# Fitting a minibinder to a MoaD/ThiS family protein

How does a small helical protein cover a surface that is part grease and part charge? This site on a MoaD/ThiS family protein from the Terrabacteria group displays aromatic rings beside acidic and basic side chains, so a partner has to shelter the rings from water without stranding the polar groups.

The target sequence: MQIEVSIPSMLRDCTKGKVKFPLEAQMLDEAISQIIIDYPLLRVHLYTESGELRKHVLIFYNDESIAWLERLDIPLQAGDRIMVFQAVSGG

The starting minibinder, 86 residues long: NPGHIPSLKNPAEAVEQMIGIFRRAAAKKKETKMTLKHFRDLAEFIFGPKDGADVYEQLKGLPSANARLKILADVLEETVKRLRAQ

A model of the two together, with the target as the first chain:
């Protein structure tokens, strides 16, 4: 399934200048992993060294944060969206 | 404090996307599976620790997660309008 990914514009240097880009994946958990595989420079901005999502980062699948979902092995549908948000902080 | 405009920790474009997300979720017949902790964390993400705590206080007494999402979207939309009017 081809889905749309958007990232904060402040991170566009990590994605070769793209704020929005298509991604091919079948499952949501695969899609989240594939974003980092395709754009490895994103990893340090989204995840801690222990692999946890940073507190100032949210990832939405359509209308829900992945933090609210009971599971991430969810089949994708064409036109689904993944949106990354980054809170502005002084640190 | 009626003169205080809450801070926003995200650019206006991202906030507009969040408003849309929350209103769509709140409009569904199926209740969104969010805990009070999820709302506290979300309010702090959007507004920062102090203003987020104040917003969370407005949400925690509401009867359902979808009611909280609606009010959160309302607070966000009003905040954007007030910031643009400055």
């Amino acid at each position: 399934m081809q889905i749309e990914v958007s990232i904060p514009s402040m991170l566009r240097d990590c994605t070769k200048g793209k704020v929005k880009f298509p991604l091919e994946a079948q499952m949501l958990d695969e899609a989240i992993s594939q974003i980092i595989i395709d754009y490895p420079l994103l990893r340090v901005h989204l995840y801690t060294e222990s692999g946890e999502l940073r507190k100032h980062v949210l990832i939405f699948y359509n209308d829900e944060s992945i933090a609210w979902l009971e599971r991430l092995d969810i089949p994708l549908q064409a036109g689904d969206r993944i949106m990354v948000f980054q809170a502005v902080s002084g640190g | 404090n009626p003169g205080h405009i809450p801070s926003l920790k995200n650019p206006a474009e991202a906030v507009e996307q969040m408003i849309g997300i929350f209103r769509r979720a709140a409009a569904k017949k199926k209740e969104t599976k969010m805990t009070l902790k999820h709302f506290r964390d979300l309010a702090e993400f959007i507004f920062g620790p102090k203003d987020g705590a104040d917003v969370y206080e407005q949400l925690k007494g509401l009867p359902s997660a979808n009611a909280r999402l609606k009010i959160l979207a309302d607070v966000l939309e009003e905040t954007v309008k007030r910031l643009r009017a400055q």

All structures and binding outcomes here are computed from a model's assessment of the interface, and none is measured. Each round edits the binder and compares it with the reference, meaning the best design so far.

## 1. Ile21Val/Phe22Leu

In the binder's first helix, Ile21 touches target Phe60, Asp63, Met83 and Phe85, while its neighbor Phe22 meets target Phe60. What happens when both shrink?

Predicted affinity hardly changes, and the reference stays. The pose shifts: binder Val21 loses target Phe85, binder Leu22 has no steady contact, and binder Lys9 and Ala14 let go. Binder Met18 now reaches target Phe60, which may compensate.

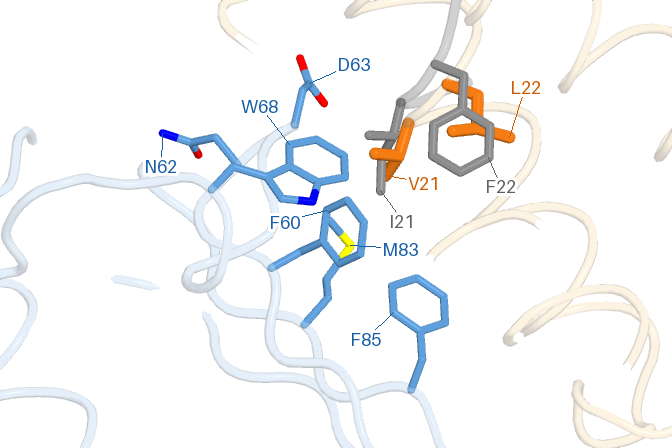
Ile21Val/Phe22Leu, with old side chains in gray, new ones in orange, and target residues including Phe60, Met83 and Phe85 in blue. Each close-up shows one of several predicted models, with close polar atoms joined by dashes; the text goes by what most predictions agree on, which may be fewer bonds.

## 2. Ala14Ile

Ala14, in the binder's first helix, rests against target Phe85. How does isoleucine fare there?

The predicted effect is strongly negative, and the edit is dropped. Isoleucine still touches the ring, but binder Lys9 loses its contact with target Ala87 and its backbone hydrogen bond to target Val88. A side chain that branches so near the backbone may fit poorly here.

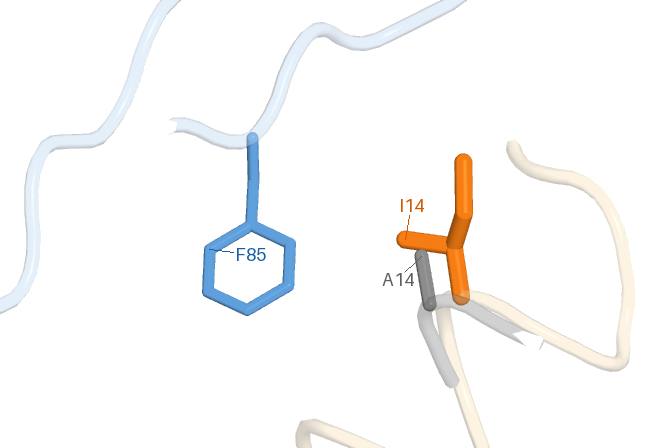
Ala14Ile beside target Phe85.

## 3. Lys9Tyr/Phe22Val

Binder loop residue Lys9 touches target Ala87 and bonds to the target backbone at Val88, and binder Phe22 meets target Phe60. What if the first gains a ring and the second loses one?

Predicted affinity is much lower, so neither edit stays. The tyrosine lies against target Met10 and Val88 without the hydrogen bond, and the valine has no steady partner. Binder Met18 gains target Phe60, while binder Lys28 loses its salt bridge to target Asp63. Either edit could be responsible.

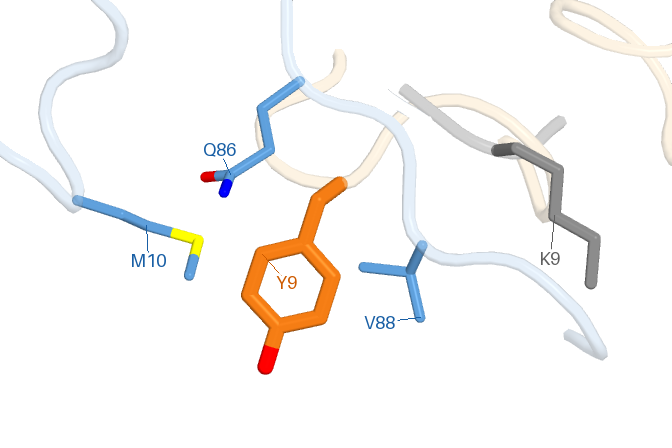
Lys9Tyr near target Met10, Gln86 and Val88, with the old binder laid onto the new pose.

## 4. Leu83Lys

Leu83, in the binder's fourth helix, has no lasting contact with the target. Does a charge there matter?

It does: the predicted effect is sharply negative, and leucine stays. The variant cannot be placed reliably on the target. Perhaps leucine supports the binder's own fold, though the contacts cannot show this.

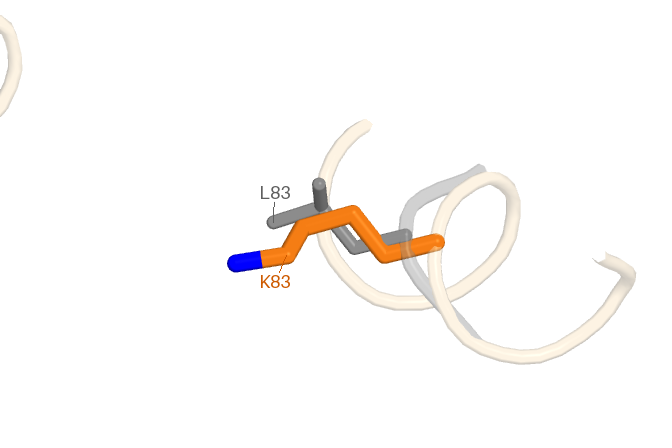
Leu83Lys laid onto the earlier design's pose, with no target residue close enough to draw.

## 5. Arg24Ser

From the binder's first helix, Arg24 forms a salt bridge with target Asp63 but also sits near the positive target Arg81. What comes of removing both attraction and repulsion?

Far lower predicted affinity follows, and arginine stays. Serine only grazes the aspartate, suggesting that the salt bridge is worth more than the repulsion costs.

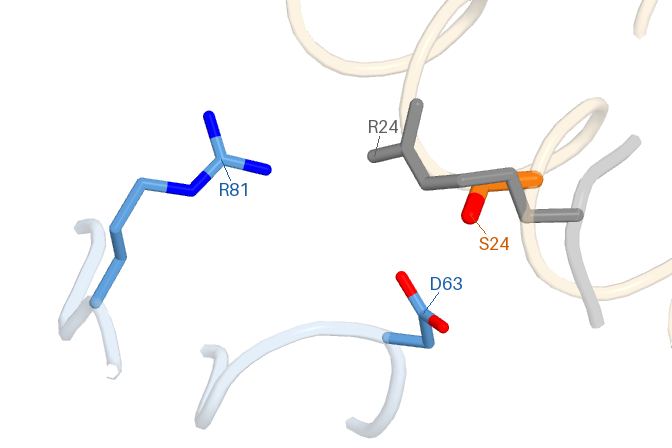
Arg24Ser with target Asp63 and Arg81.

## 6. Met18Leu/Pro49Asp

Met18, in the binder's first helix, touches target Phe85, whereas Pro49, in the binder's third helix, has no steady target contact. How does replacing both turn out?

Predicted affinity is higher, and this variant becomes the reference. Leucine spans target Phe60 and Phe85, although binder Phe22 loses target Phe60 and binder Lys28 loses its salt bridge. Covering both rings plausibly helps, but so might removing a helical proline, and the two edits are not tested apart.

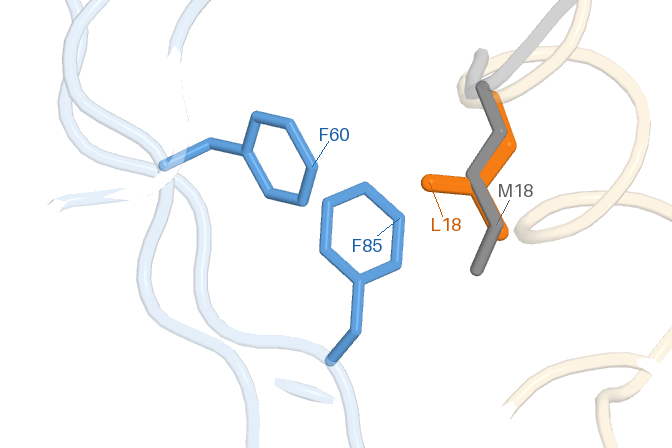
Met18Leu with target Phe60 and Phe85.

## 7. Lys9Asn/Leu18His

Binder Lys9 bonds to the backbone of target Val88, and binder Leu18 covers target Phe60 and Phe85. Can asparagine and histidine fill these roles?

With predicted affinity far lower, both are discarded. No dependable pose emerges. Burying polar histidine against two nonpolar rings is a likely cost, though the asparagine may contribute.

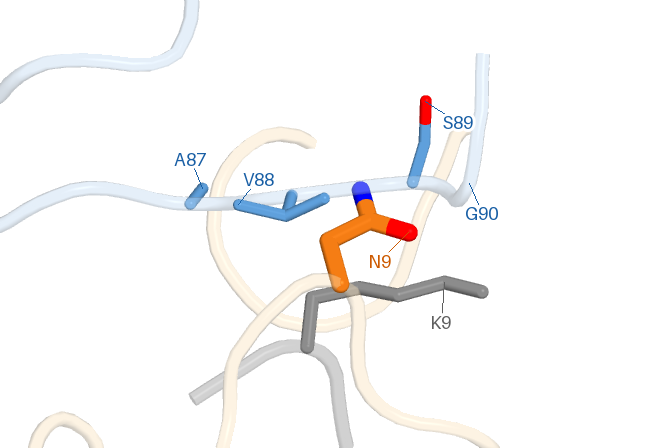
Lys9Asn beside target Ala87, Val88, Ser89 and Gly90.

## 8. Ile71Val

Ile71 sits in the binder's fourth helix without a steady target partner. What does trimming one carbon do?

The predicted effect is negative, so isoleucine remains. Valine has no steady partner either, but binder Thr32 loses target Trp68 and binder Lys33 loses a salt bridge to target Glu70. Altered internal packing may move the loop that carries them.

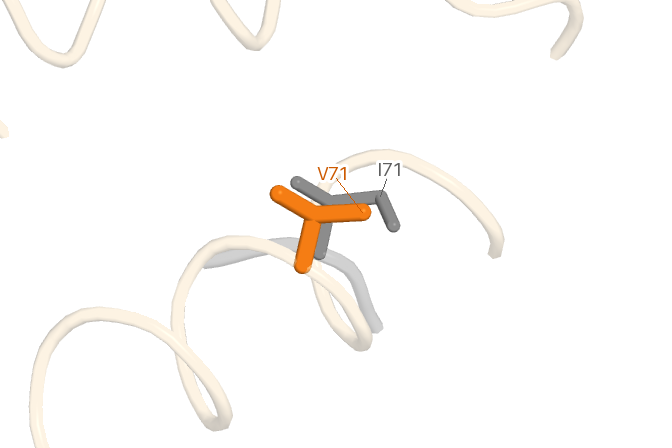
Ile71Val, with no target residue near enough to draw.

## 9. His38Gln

His38, in the binder's second helix, leans on target Trp68. How does a flexible amide compare with its ring?

Glutamine gives higher predicted affinity and joins the reference. It keeps the tryptophan contact and adds a hydrogen bond to the backbone of target Ala67, which probably seats the binder better. Binder Phe22 and Lys28 also regain their partners, and binder Leu69 reaches target Trp68.

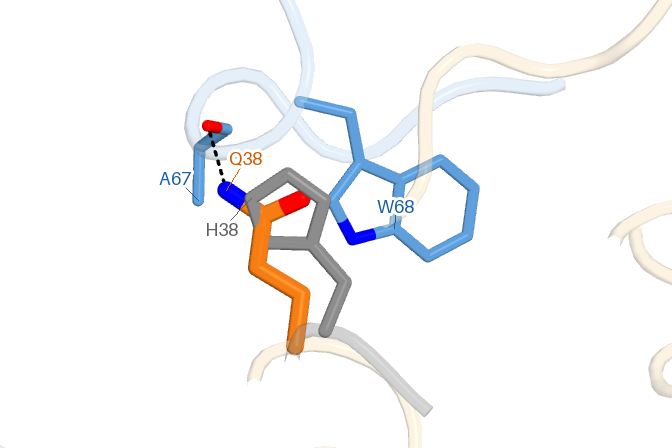
His38Gln with target Ala67 and Trp68.

## 10. Arg24Glu

Binder Arg24 still pairs with target Asp63, close to target Arg81. Which neighbor matters more when its charge is reversed?

Apparently the aspartate, for predicted affinity is much lower and the edit is rejected. The pose is too uncertain to read, but turning a salt bridge into repulsion would fit the loss seen with serine.

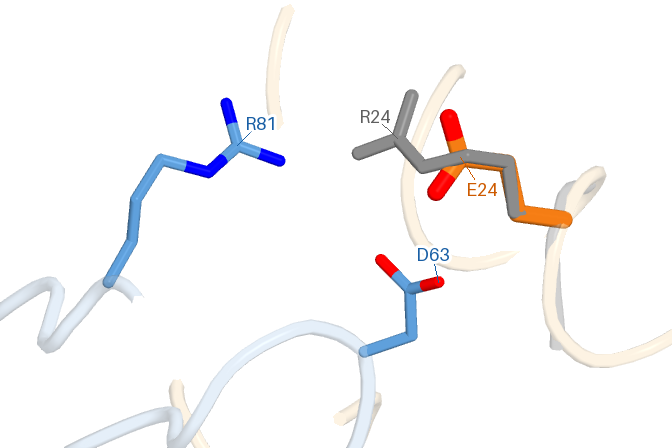
Arg24Glu laid onto the earlier design's pose, near target Asp63 and Arg81.

## 11. Met34Tyr

Met34, in a binder loop, lies against target Trp68. Would the tryptophan prefer an aromatic partner?

The predicted effect is large and negative, and methionine stays. Tyrosine keeps the contact, but binder Gln38 loses its hydrogen bond, binder Phe22 leaves target Phe60, and binder Arg24 moves away from target Arg81. The rigid ring may displace an interface that pliable methionine accommodates.

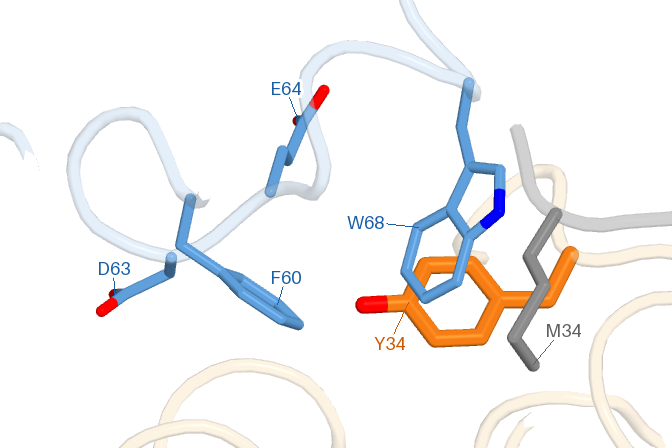
Met34Tyr among target Phe60, Asp63, Glu64 and Trp68.

## 12. Asn10Leu

Binder loop residue Asn10 only brushes target Phe85, Gln86 and Ala87. What does a nonpolar side chain of similar size do?

Its predicted effect is positive, and the edit is carried forward. Leucine settles against target Gln86, probably burying surface without the cost of stripping water from an asparagine.

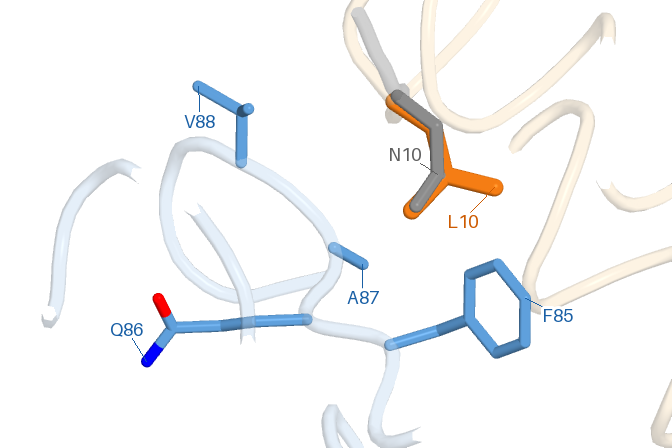
Asn10Leu beside target Phe85, Gln86, Ala87 and Val88.

## 13. Ile21Asn

In this reference, binder Ile21 touches target Phe60, Asp63 and Phe85. What if it turns polar?

Predicted affinity is about the same, leaving the reference in place. Asparagine keeps target Phe60 and Asp63 but loses Phe85, while binder Lys33 comes against target Glu70. Like the valine in round 1, this suggests a tolerant position where nonpolar and charged surfaces meet.

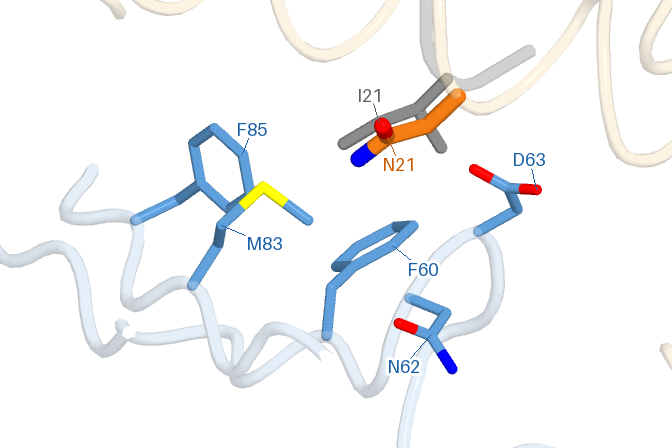
Ile21Asn with target residues including Phe60, Asp63 and Phe85.

## 14. Lys28Arg

From a binder loop, Lys28 makes a salt bridge to target Asp63. Does the shape of the positive group matter?

The predicted effect is neutral, and lysine is retained. Arginine pairs with target Glu64 instead, apparently an even trade between neighboring acids.

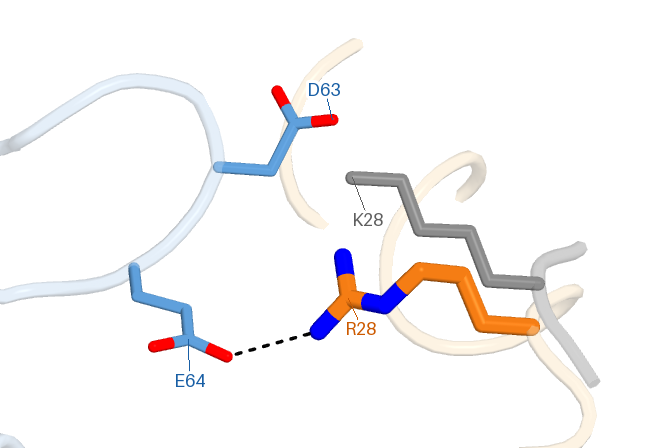
Lys28Arg with target Asp63 and Glu64.

## 15. Lys9Gln

Binder Lys9 holds target Val88 through a hydrogen bond between backbones. What happens when glutamine takes its place?

Predicted affinity holds roughly level, and the reference stands. Glutamine keeps the bond and touches target Ala87, while binder Leu10 moves from target Gln86 to Phe85. The charge seems dispensable, as suits a main-chain interaction.

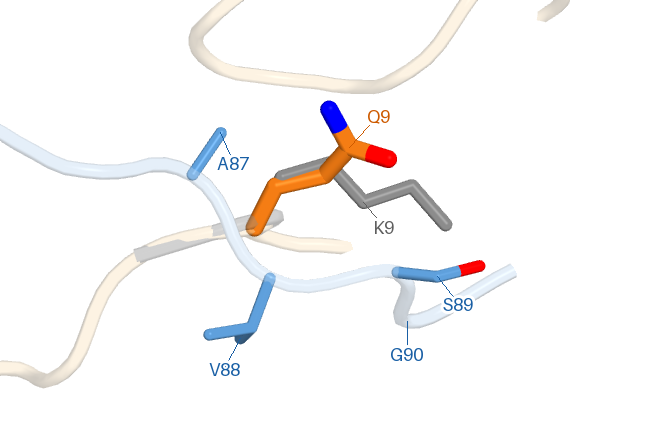
Lys9Gln near target Ala87, Val88, Ser89 and Gly90.

## 16. Phe45Asn

Phe45, in the binder's second helix, nestles among target His56, Val57, Leu58, Phe85, Gln86 and Ala87. How does a small amide do in its place?

There is little change in predicted affinity, so phenylalanine stays. Asparagine gives up the packing but hydrogen-bonds to target His56 and the backbone of target Lys55. These bonds may repay the lost burial.

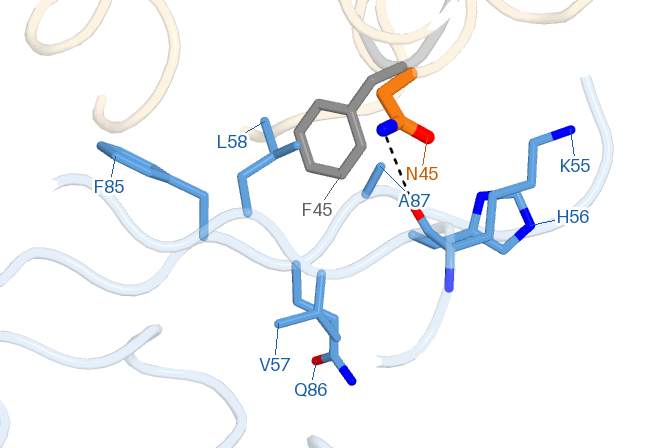
Phe45Asn among target residues including Lys55, His56, Leu58 and Phe85.

## 17. Ala14Asp

Binder Ala14 still rests on target Phe85. What does an acid do beside that ring?

The predicted effect is negligible, and alanine remains. Aspartate keeps the contact, so isoleucine's penalty in round 2 probably reflects its particular bulk and shape, although the reference has changed since then.

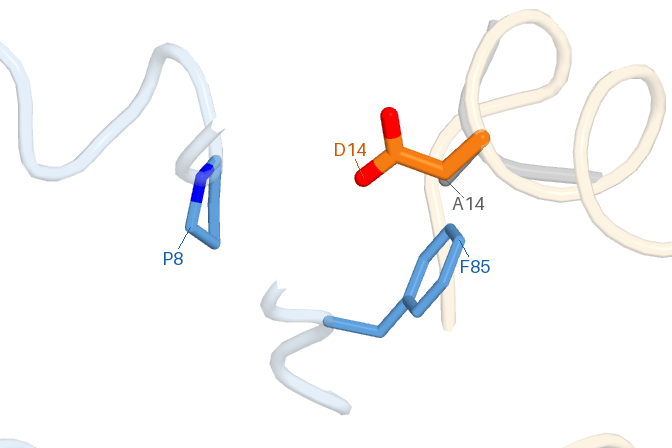
Ala14Asp with target Pro8 and Phe85.

## What the target asks of a binder

The best design is the reference from round 12, carrying Asn10Leu/Met18Leu/His38Gln/Pro49Asp. Its predicted affinity is far higher than the starting design's, and its interface is modelled with confidence.

Its sequence: NPGHIPSLKLPAEAVEQLIGIFRRAAAKKKETKMTLKQFRDLAEFIFGDKDGADVYEQLKGLPSANARLKILADVLEETVKRLRAQ

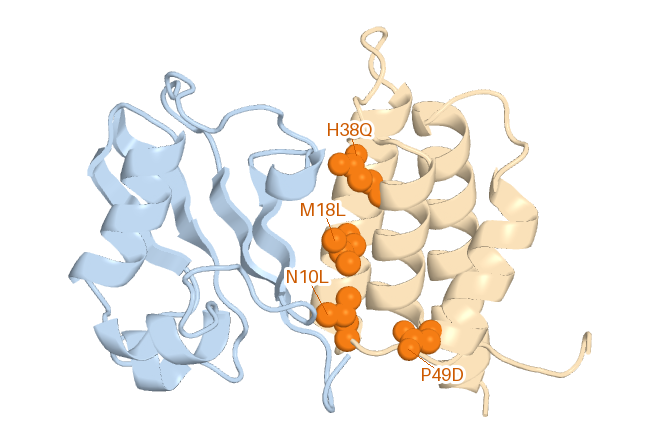
The final complex, with the target pale blue, the binder pale orange, and side chains that differ from the start as orange spheres.

The predictions favor nonpolar cover for the target's rings, supported by well-placed polar groups. Binder Leu18 spans target Phe60 and Phe85, though its benefit is seen only together with binder Asp49, and binder Leu10 extends the cover to target Gln86. Around target Trp68, the favored binder has a flexible Met34, leucines at 42 and 69, and a Gln38 that reaches the backbone of target Ala67. The clearest charge preference is for binder Arg24 opposite target Asp63.

Binder positions 9, 21, 28 and 45 allow some choice, with position 45 accepting either aromatic packing or hydrogen bonds. The predictions disfavor removing or reversing the binder's charge at 24, placing isoleucine at 14 or tyrosine at 34, and shortening Ile71 or putting a charge at Leu83, even though those two binder residues make no steady contact with the target.